A phenylalanine lies exposed on a strand of the target, in a greasy patch that it shares with a tyrosine, an isoleucine and a leucine. The target is the penicillin-binding C-terminal domain-containing protein of a Verrucomicrobiota bacterium, or possibly one domain of it, and the binder is a nanobody. Every structure and binding outcome here is a computational prediction, and none comes from an experiment.

Target sequence: MPRKLPPPFLPGTAAEFVARSGNVPRITSPSSEREILLTSANTIPLQAKADADVREIYWFAGKTFIGKGPPQEVVSWKASAGQYELIALDDHGRSASSAITVQ

Starting nanobody: QVQLQESGGGLVQAGGSLRLSCAASGSFFDFYLVTWYRQAPGKQREWVATMLMGGPKVYASSVEGRFTLSRDNAKNTVYLQMNSLKPEDTAVYYCNLQGTRVIYWGQGTQVTVSS

Predicted structure:
């Protein structure tokens, strides 16, 4: 299947088109294994790679805003055991998500 | 099967206020992000603010402190309260409702801020 390209945004054409101008953040920590064991500090390092135009990544777990920082920097998440939808949102509205289990 | 309609735009003088609405015609609770974007003539679309359905809100630095997100779950509506408006806030404002596999866009509402 051909990959969708971001076309010019066209007002008034209520379309399902995904208007992306670049890559979504790629979550590199926690790993893609989706099961994480808490350390004694109860913190999980969050990190993502992003396009050069990104200055901030905002992190969410379920209903909770965790923190923000530049793509190069680790954001520490004080987590409880549970199942979460981890979301990384950049300052251009691009988002990535990962379902994770913290034990 | 979800449709979004923005409203509340208009002409306002600098320093004024407007409240935009993004109303959904389906179940609002099946989606996890509501995002406002804006696009001025000749410029790229700009992220303005995002609300997670669980309540957290984040704002672009250009609007933080001036713009406030809220919602009314009974009406399936998210609001963007825009205070202390500046001419550079002039744009068509769009809401976007994002789920796991589906994204819906509204048609946009024009905001014009005169000096």
């Amino acid at each position: 299947m051909p990959r969708k390209l971001p076309p010019p945004f066209l007002p008034g054409t209520a379309a399902e088109f995904v208007a992306r101008s670049g890559n979504v953040p790629r979550i590199t920590s926690p790993s893609s294994e989706r099961e994480i064991l808490l350390t004694s500090a109860n913190t999980i390092p969050l990190q993502a790679k992003a396009d050069a135009d990104v200055r901030e990544i905002y992190w969410f777990a379920g209903k909770t805003f965790i923190g923000k920082g530049p793509p190069q920097e680790v954001v520490s998440w004080k987590a409880s055991a549970g199942q979460y939808e981890l979301i990384a949102l950049d300052d251009h509205g691009r988002s990535a998500s990962s379902a994770i289990t913290v034990q | 099967q979800v449709q979004l309609q923005e409203s509340g735009g208009g002409l306002v003088q600098a320093g004024g206020s407007l409240r935009l609405s993004c109303a959904a015609s389906g179940s609002f609770f099946d989606f996890y992000l509501v995002t406002w974007y804006r696009q001025a003539p000749g410029k790229q679309r700009e992220w303005v603010a995002t609300m997670l359905m669980g309540g957290p809100k984040v704002y672009a630095s250009s609007v933080e402190g001036r713009f406030t997100l809220s919602r009314d779950n009974a009406k399936n509506t998210v609001y963007l309260q825009m205070n202390s408006l500046k001419p550079e806030d002039t744009a068509v404002y769009y809401c976007n409702l994002q789920g796991t596999r589906v994204i819906y866009w509204g048609q946009g509402t024009q905001v014009t801020v005169s000096s």

Numbering runs sequentially along each chain and follows no antibody scheme. The phenylalanine, target F60, meets L52, P56 and V58 of the binder's CDR2 loop. In the binder's framework, W47 lies against target Y58, D91, H92 and G93, while Y94 and W105 meet target F9. Each trial alters the working design, the best binder so far, which at first is the starting nanobody.

Trial 1 combines T50->I, G54->Y and Y59->R in CDR2 with I103->V in CDR3. T50 rests on target L89, G54 and Y59 graze target K63 and Y58 respectively, and I103 has no lasting contact. There is reason to expect that these changes weaken binding. The variant has no reliably modelled position on the target, so contacts cannot show which change is responsible.

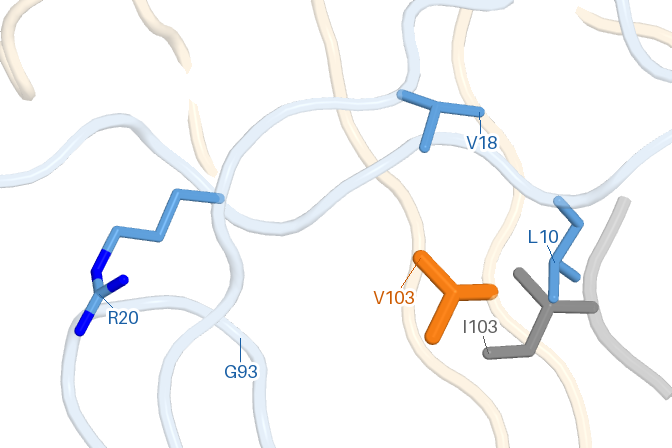
I103->V near target L10, V18, R20 and G93, with the old side chain gray, the new one orange and target residues blue. In every panel, a dashed line is a polar contact in that particular model; the description keeps to bonds found in a majority of the models.

Trial 2 puts two positive charges into CDR2, G54->K and P56->R. G54 brushes target K63, while P56 nestles against target F60, K63, T64 and F65. If both are introduced, the predicted verdict is essentially unchanged binding, and the working design stays.

K54 finds no steady partner, but R56 leans on target K63 and forms a salt bridge with target E85. The binder shifts, gaining framework hydrogen bonds to the backbone of target D90 and D91, while W47 loses target D91 and H92, and T50 loses target L89. The polar gains may roughly offset the lost packing.

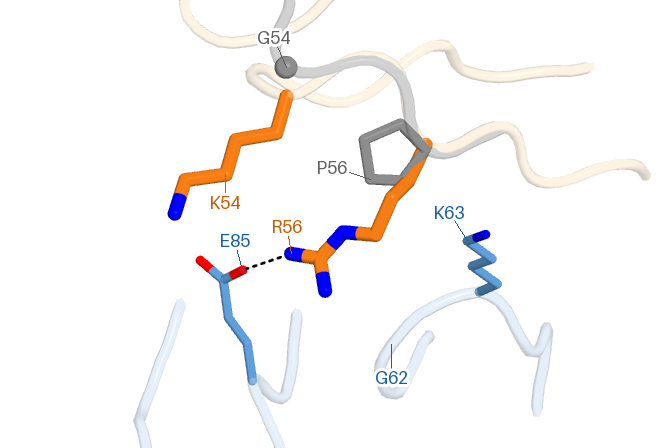
P56->R and G54->K with target G62, K63 and E85.

Trial 3 pairs L33->I in CDR1 with G54->R. The old residues only skim target S95 and K63, respectively. The binder bearing this pair is predicted to underperform the working design. Its placement is uncertain, so repulsion between the arginine and target K63 is only a guess.

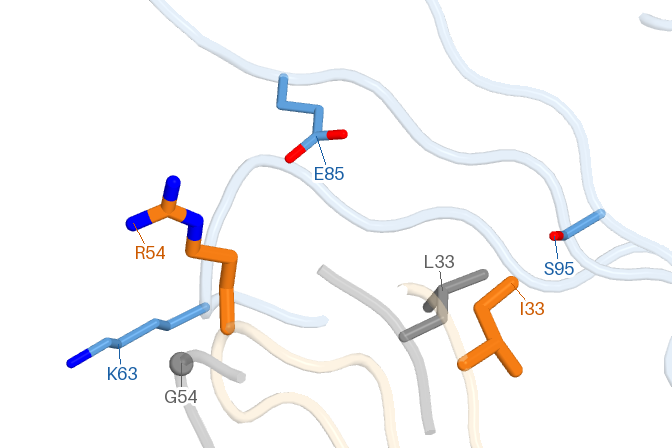
L33->I and G54->R beside target K63, E85 and S95.

Trial 4 enlarges two CDR2 residues through T50->M and L52->F. T50 sits on target L89, and L52 on target F60. Weaker binding is to be expected, and no dependable complex emerges. Methionine and phenylalanine suit a greasy surface chemically, but they may lack room here.

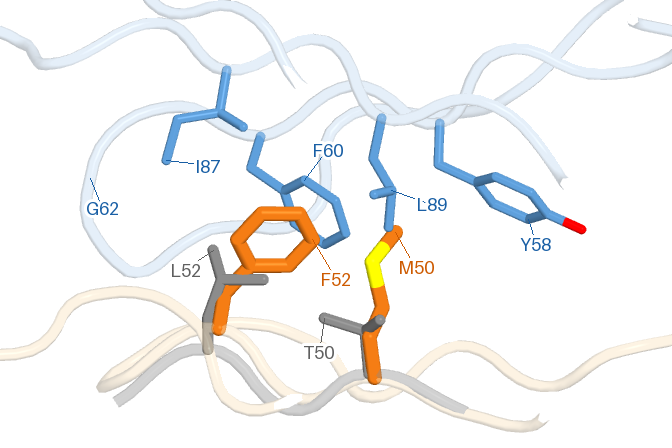
L52->F and T50->M with target Y58, F60, G62, I87 and L89.

Trial 5 spans the three loops with Y32->W, P56->L, V58->I and I103->R. Y32 and I103 have no steady partners, P56 covers target F60 and K63 through F65, and V58 touches target Y58 and F60. With these introduced, the computed verdict is impairment. The binder cannot be placed with confidence, which leaves the cause open.

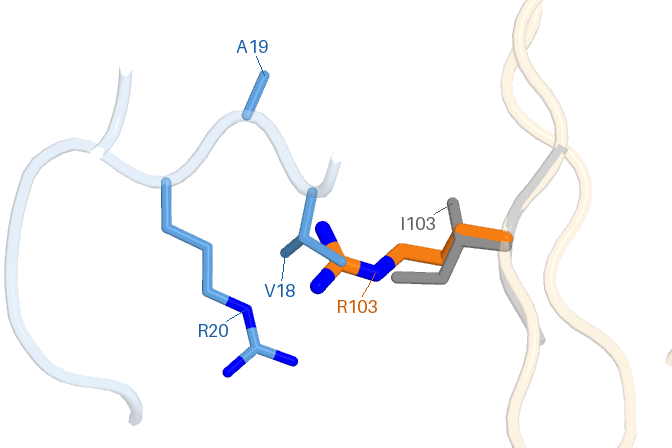
I103->R near target V18, A19 and R20.

Trial 6 makes L33->Y and T50->I, replacing a leucine that grazes target S95 and a threonine that lies on target L89. This binder is predicted to fall short of the working design, with no trustworthy contacts to inspect. Isoleucine keeps threonine's branching but trades its hydroxyl for nonpolar bulk. That might fit poorly, though the tyrosine could equally be the cause.

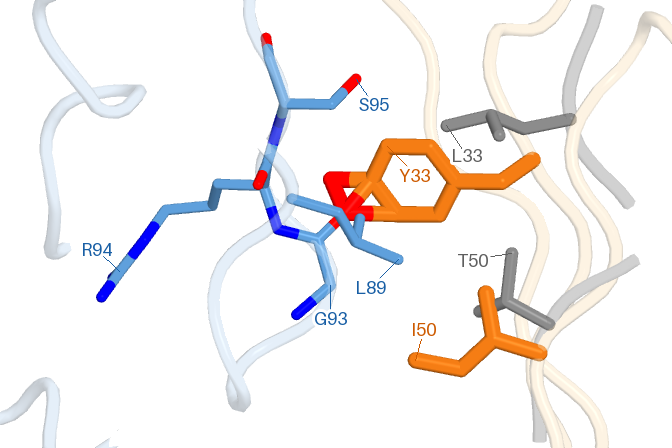
L33->Y and T50->I with target L89, G93, R94 and S95.

Trial 7 joins G54->T, at the fringe of target K63, to Q98->Y in CDR3, where the glutamine hydrogen-bonds to target S95. The expectation is weaker binding, and the arrangement of the complex is unresolved. Losing either glutamine's amide or glycine's backbone freedom could be costly.

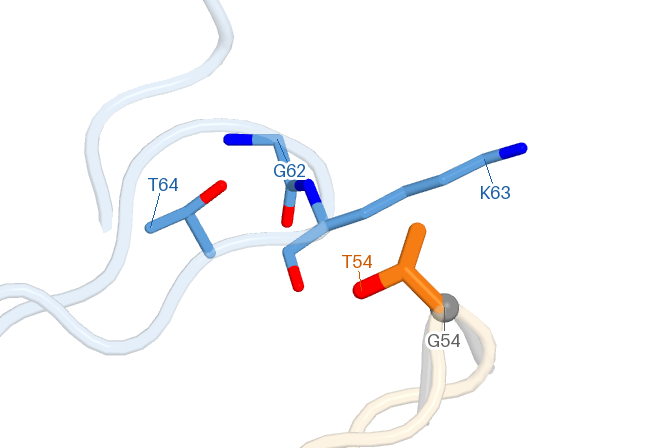
G54->T beside target G62, K63 and T64.

Trial 8 introduces L52->W and G54->D, where leucine presses on target F60 and glycine skims target K63. The predicted verdict is impaired binding. Aspartate could in principle pair with that lysine, but no reliable structure supports this, and the large tryptophan may crowd target F60.

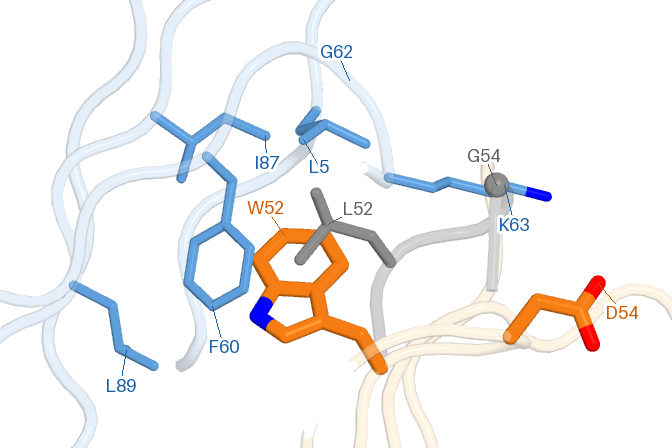
L52->W and G54->D with target L5, F60, G62, K63, I87 and L89.

Trial 9 tries L33->F and V58->M. L33 lightly touches target S95, and V58 lies across the rings of target Y58 and F60. The binder carrying both fares worse than the working design in the prediction and has no clear placement. A long, flexible methionine may fit those rings less neatly than valine, but its effect is not isolated.

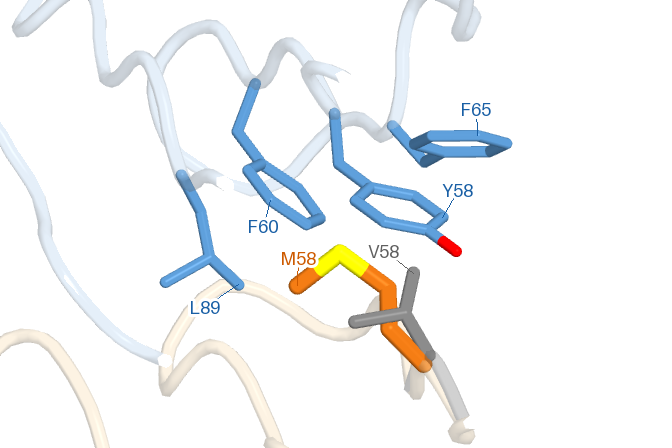
V58->M among target Y58, F60, F65 and L89.

Trial 10 replaces two leucines, with L33->S at the edge of target S95 and L52->Y against target F60. There is reason to expect weaker binding, and the modelled complex is again unreliable. Phenylalanine, tryptophan and tyrosine at binder position 52 have now all accompanied losses, suggesting limited space, although each came with another change. The working design is still the starting nanobody.

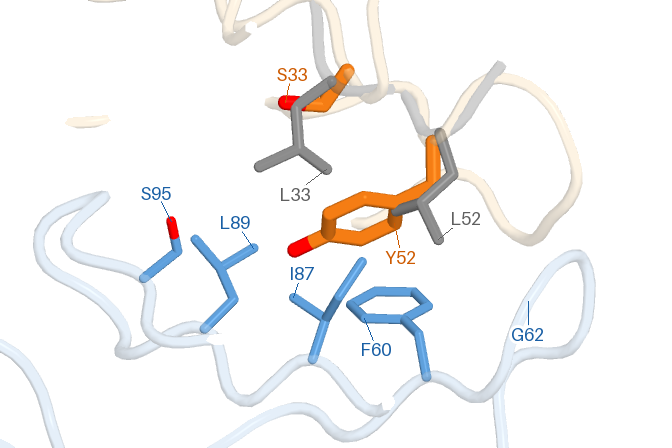
L52->Y and L33->S with target F60, G62, I87, L89 and S95.

Trial 11 makes L52->V, G55->A and P56->A in CDR2, along with I103->Q in CDR3. L52 contacts target F60, P56 spans target F60 and K63 through F65, and neither G55 nor I103 has a steady partner. If these are introduced, the predicted verdict is a large improvement, and all four enter the working design.

V52 and A56 both keep contact with target F60, A55 reaches target K63, and Q103 grazes target A15 and V18. The binder shifts, bringing its M53 and L33 against target I87. Smaller side chains plausibly let CDR2 settle more comfortably on the patch, and exchanging glycine and proline may reshape its backbone. No single change can take the credit.

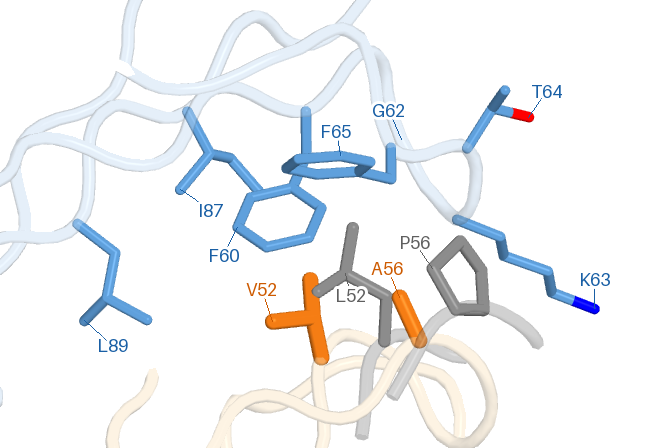
P56->A and L52->V with target F60, G62, K63, T64, F65, I87 and L89.

Trial 12 applies V52->L and, in CDR3, V102->E to this new working design. V52 rests on target F60, while V102 has no lasting contact. The binder bearing them is predicted to underperform by a wide margin.

L52 touches both target F60 and I87, and E102 finds no partner. The binder moves, so that W105 gains target P6 but W47 loses target Y58. The longer leucine may lever the framework out of place, although the added charge could also matter. A side chain that touches more of the target need not improve the whole interface.

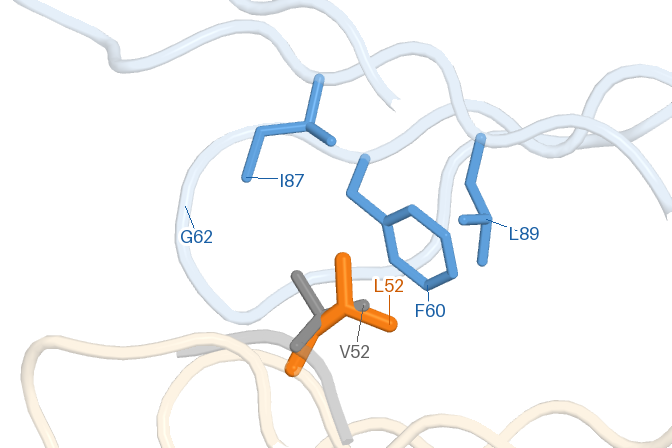
V52->L beside target F60, G62, I87 and L89.

Trial 13 combines L33->W, A55->Y, Q103->E and Y104->F. L33 lies on target I87 and A55 on target K63. In CDR3, Q103 brushes target A15 and V18, and Y104 brushes target F9 and A14. Much weaker binding is to be expected. No credible placement emerges, so crowding by the large rings at binder positions 33 and 55 remains conjecture.

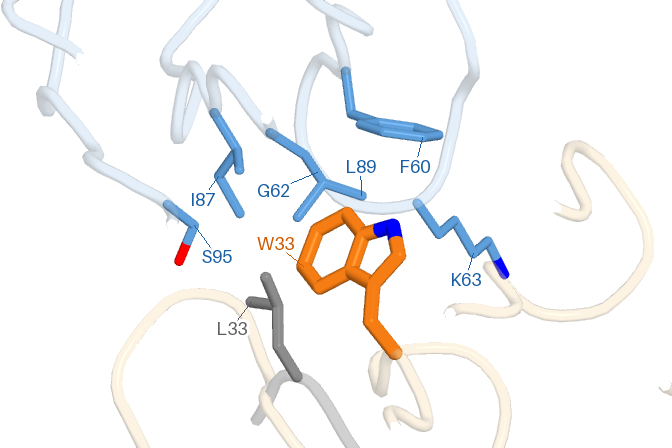
L33->W with target F60, G62, K63, I87, L89 and S95.

Trial 14 brings L33->T, V52->I, V58->I and Y59->F. L33 contacts target I87, both valines meet target F60, and V58 also rests on target Y58, which binder Y59 just reaches. The computed verdict for this set is severe impairment.

Both isoleucines keep the valines' partners, and I58 adds target L89, but the binder shifts and neither T33 nor F59 holds a steady contact. Extra bulk over target F60, lost packing on target I87, or both could account for the result.

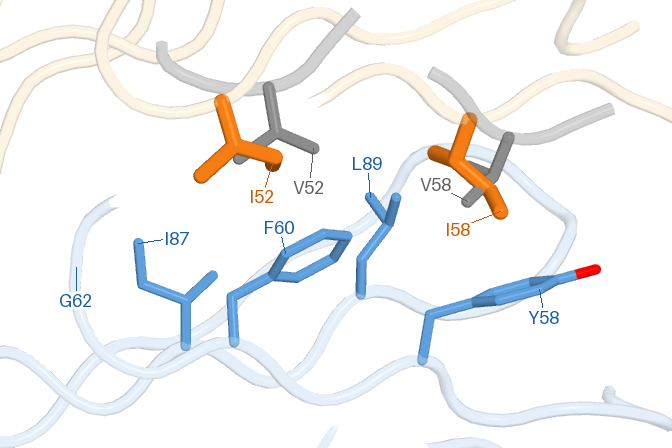
V58->I and V52->I with target Y58, F60, G62, I87 and L89.

Trial 15 pairs L33->I with V52->K, at residues that sit on target I87 and F60, respectively. The resulting binder is predicted to trail the working design badly, and its position on the target is uncertain. Burying lysine's charge against a greasy patch is a plausible penalty, though the isoleucine may contribute.

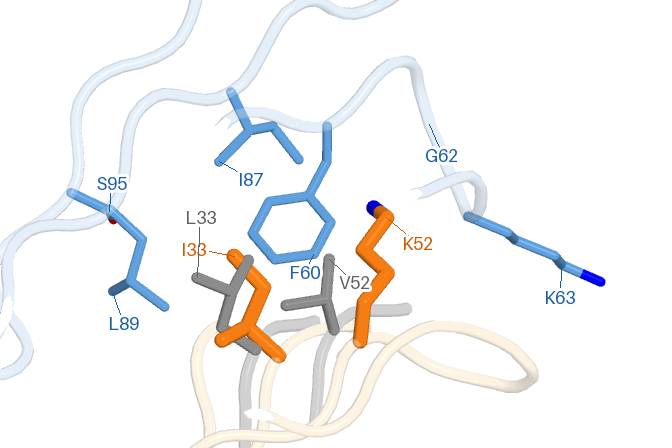
V52->K and L33->I with target F60, G62, K63, I87, L89 and S95.

Trial 16 installs two phenylalanines, L33->F and Q98->F. L33 lies against target I87, and in the working design Q98 only grazes target S95. There is reason to expect that the pair makes binding far weaker.

F33 covers target I87 and L89, while F98 still only skims target S95. As the binder shifts, M53 leaves target I87, A55 leaves target K63, and V58 leaves target F60. The ring in CDR1 may win its contacts by displacing CDR2.

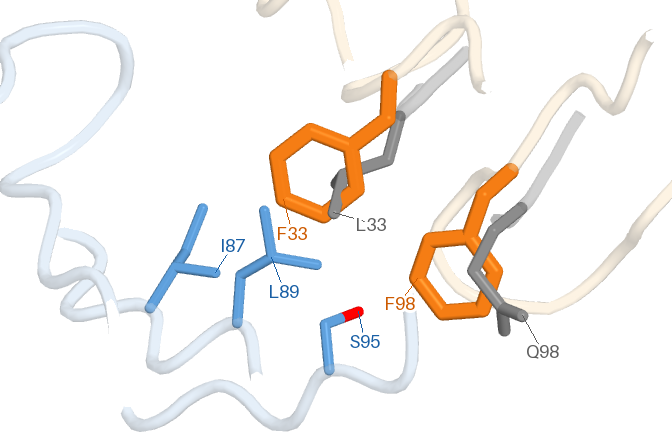
L33->F and Q98->F near target I87, L89 and S95.

Trial 17 makes M53->N in CDR2 and T100->R in CDR3. M53 lies against target G62, K63 and I87, while T100 has no steady partner. The binder bearing both is predicted to outperform the working design, and the two changes are kept.

N53 stays against target G62 and K63 and forms hydrogen bonds to the backbone of target G62 and to target E85. R100 forms a salt bridge with that same glutamate. The binder shifts, and its Y32 takes up contact with target I87. The gain probably comes from satisfying the polar rim while keeping the greasy patch covered, though the two changes cannot be separated.

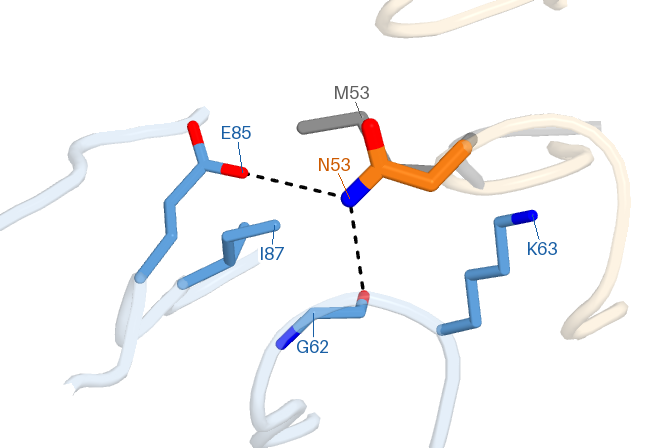
M53->N with target G62, K63, E85 and I87.

The best design overall carries L52->V, G55->A, P56->A and I103->Q from trial 11, plus M53->N and T100->R from trial 17. It is predicted to bind far better than the starting nanobody, and its interface is modelled with confidence.

Final nanobody: QVQLQESGGGLVQAGGSLRLSCAASGSFFDFYLVTWYRQAPGKQREWVATMVNGAAKVYASSVEGRFTLSRDNAKNTVYLQMNSLKPEDTAVYYCNLQGRRVQYWGQGTQVTVSS

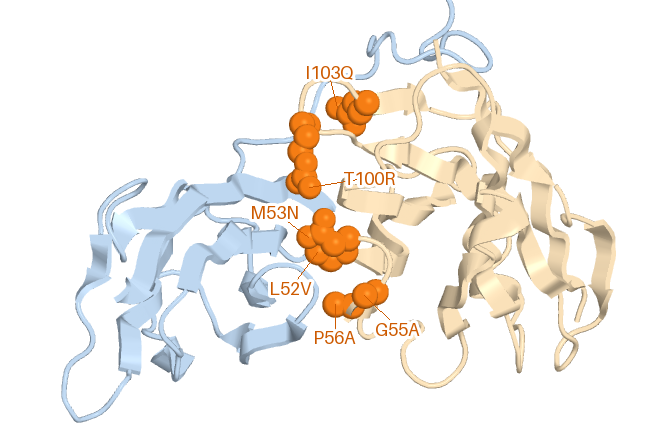
The whole final complex, with the target pale blue, the binder pale orange and the side chains that differ from the start as orange spheres.

Against this target, the predictions favor compact side chains over the greasy patch: binder V52 and A56 on target F60, V58 across target Y58 and F60, and T50 on target L89, with A55 alongside at target K63. Large rings serve around that centre, with binder Y32 on target I87, W47 on target Y58 and the D91 to G93 stretch, and Y104 on target A14. The framework also holds target F9 through R45, Y94 and W105, and target P11 through Q107. At the rim, the predictions favor polar groups with definite partners, namely a short amide at binder position 53 for target G62 and E85, and a positive charge at position 100 for target E85.

They disfavor designs with anything larger than valine at binder position 52, bulkier residues at 50 or 58, or aromatic rings at 33, 55 or 98, and no variant replacing binder L33 or G54 comes out ahead. Because the changes come in groups, these cautions are inferences. Together they point to a CDR2 that stays small over target F60, with polar partners for target E85 beside it.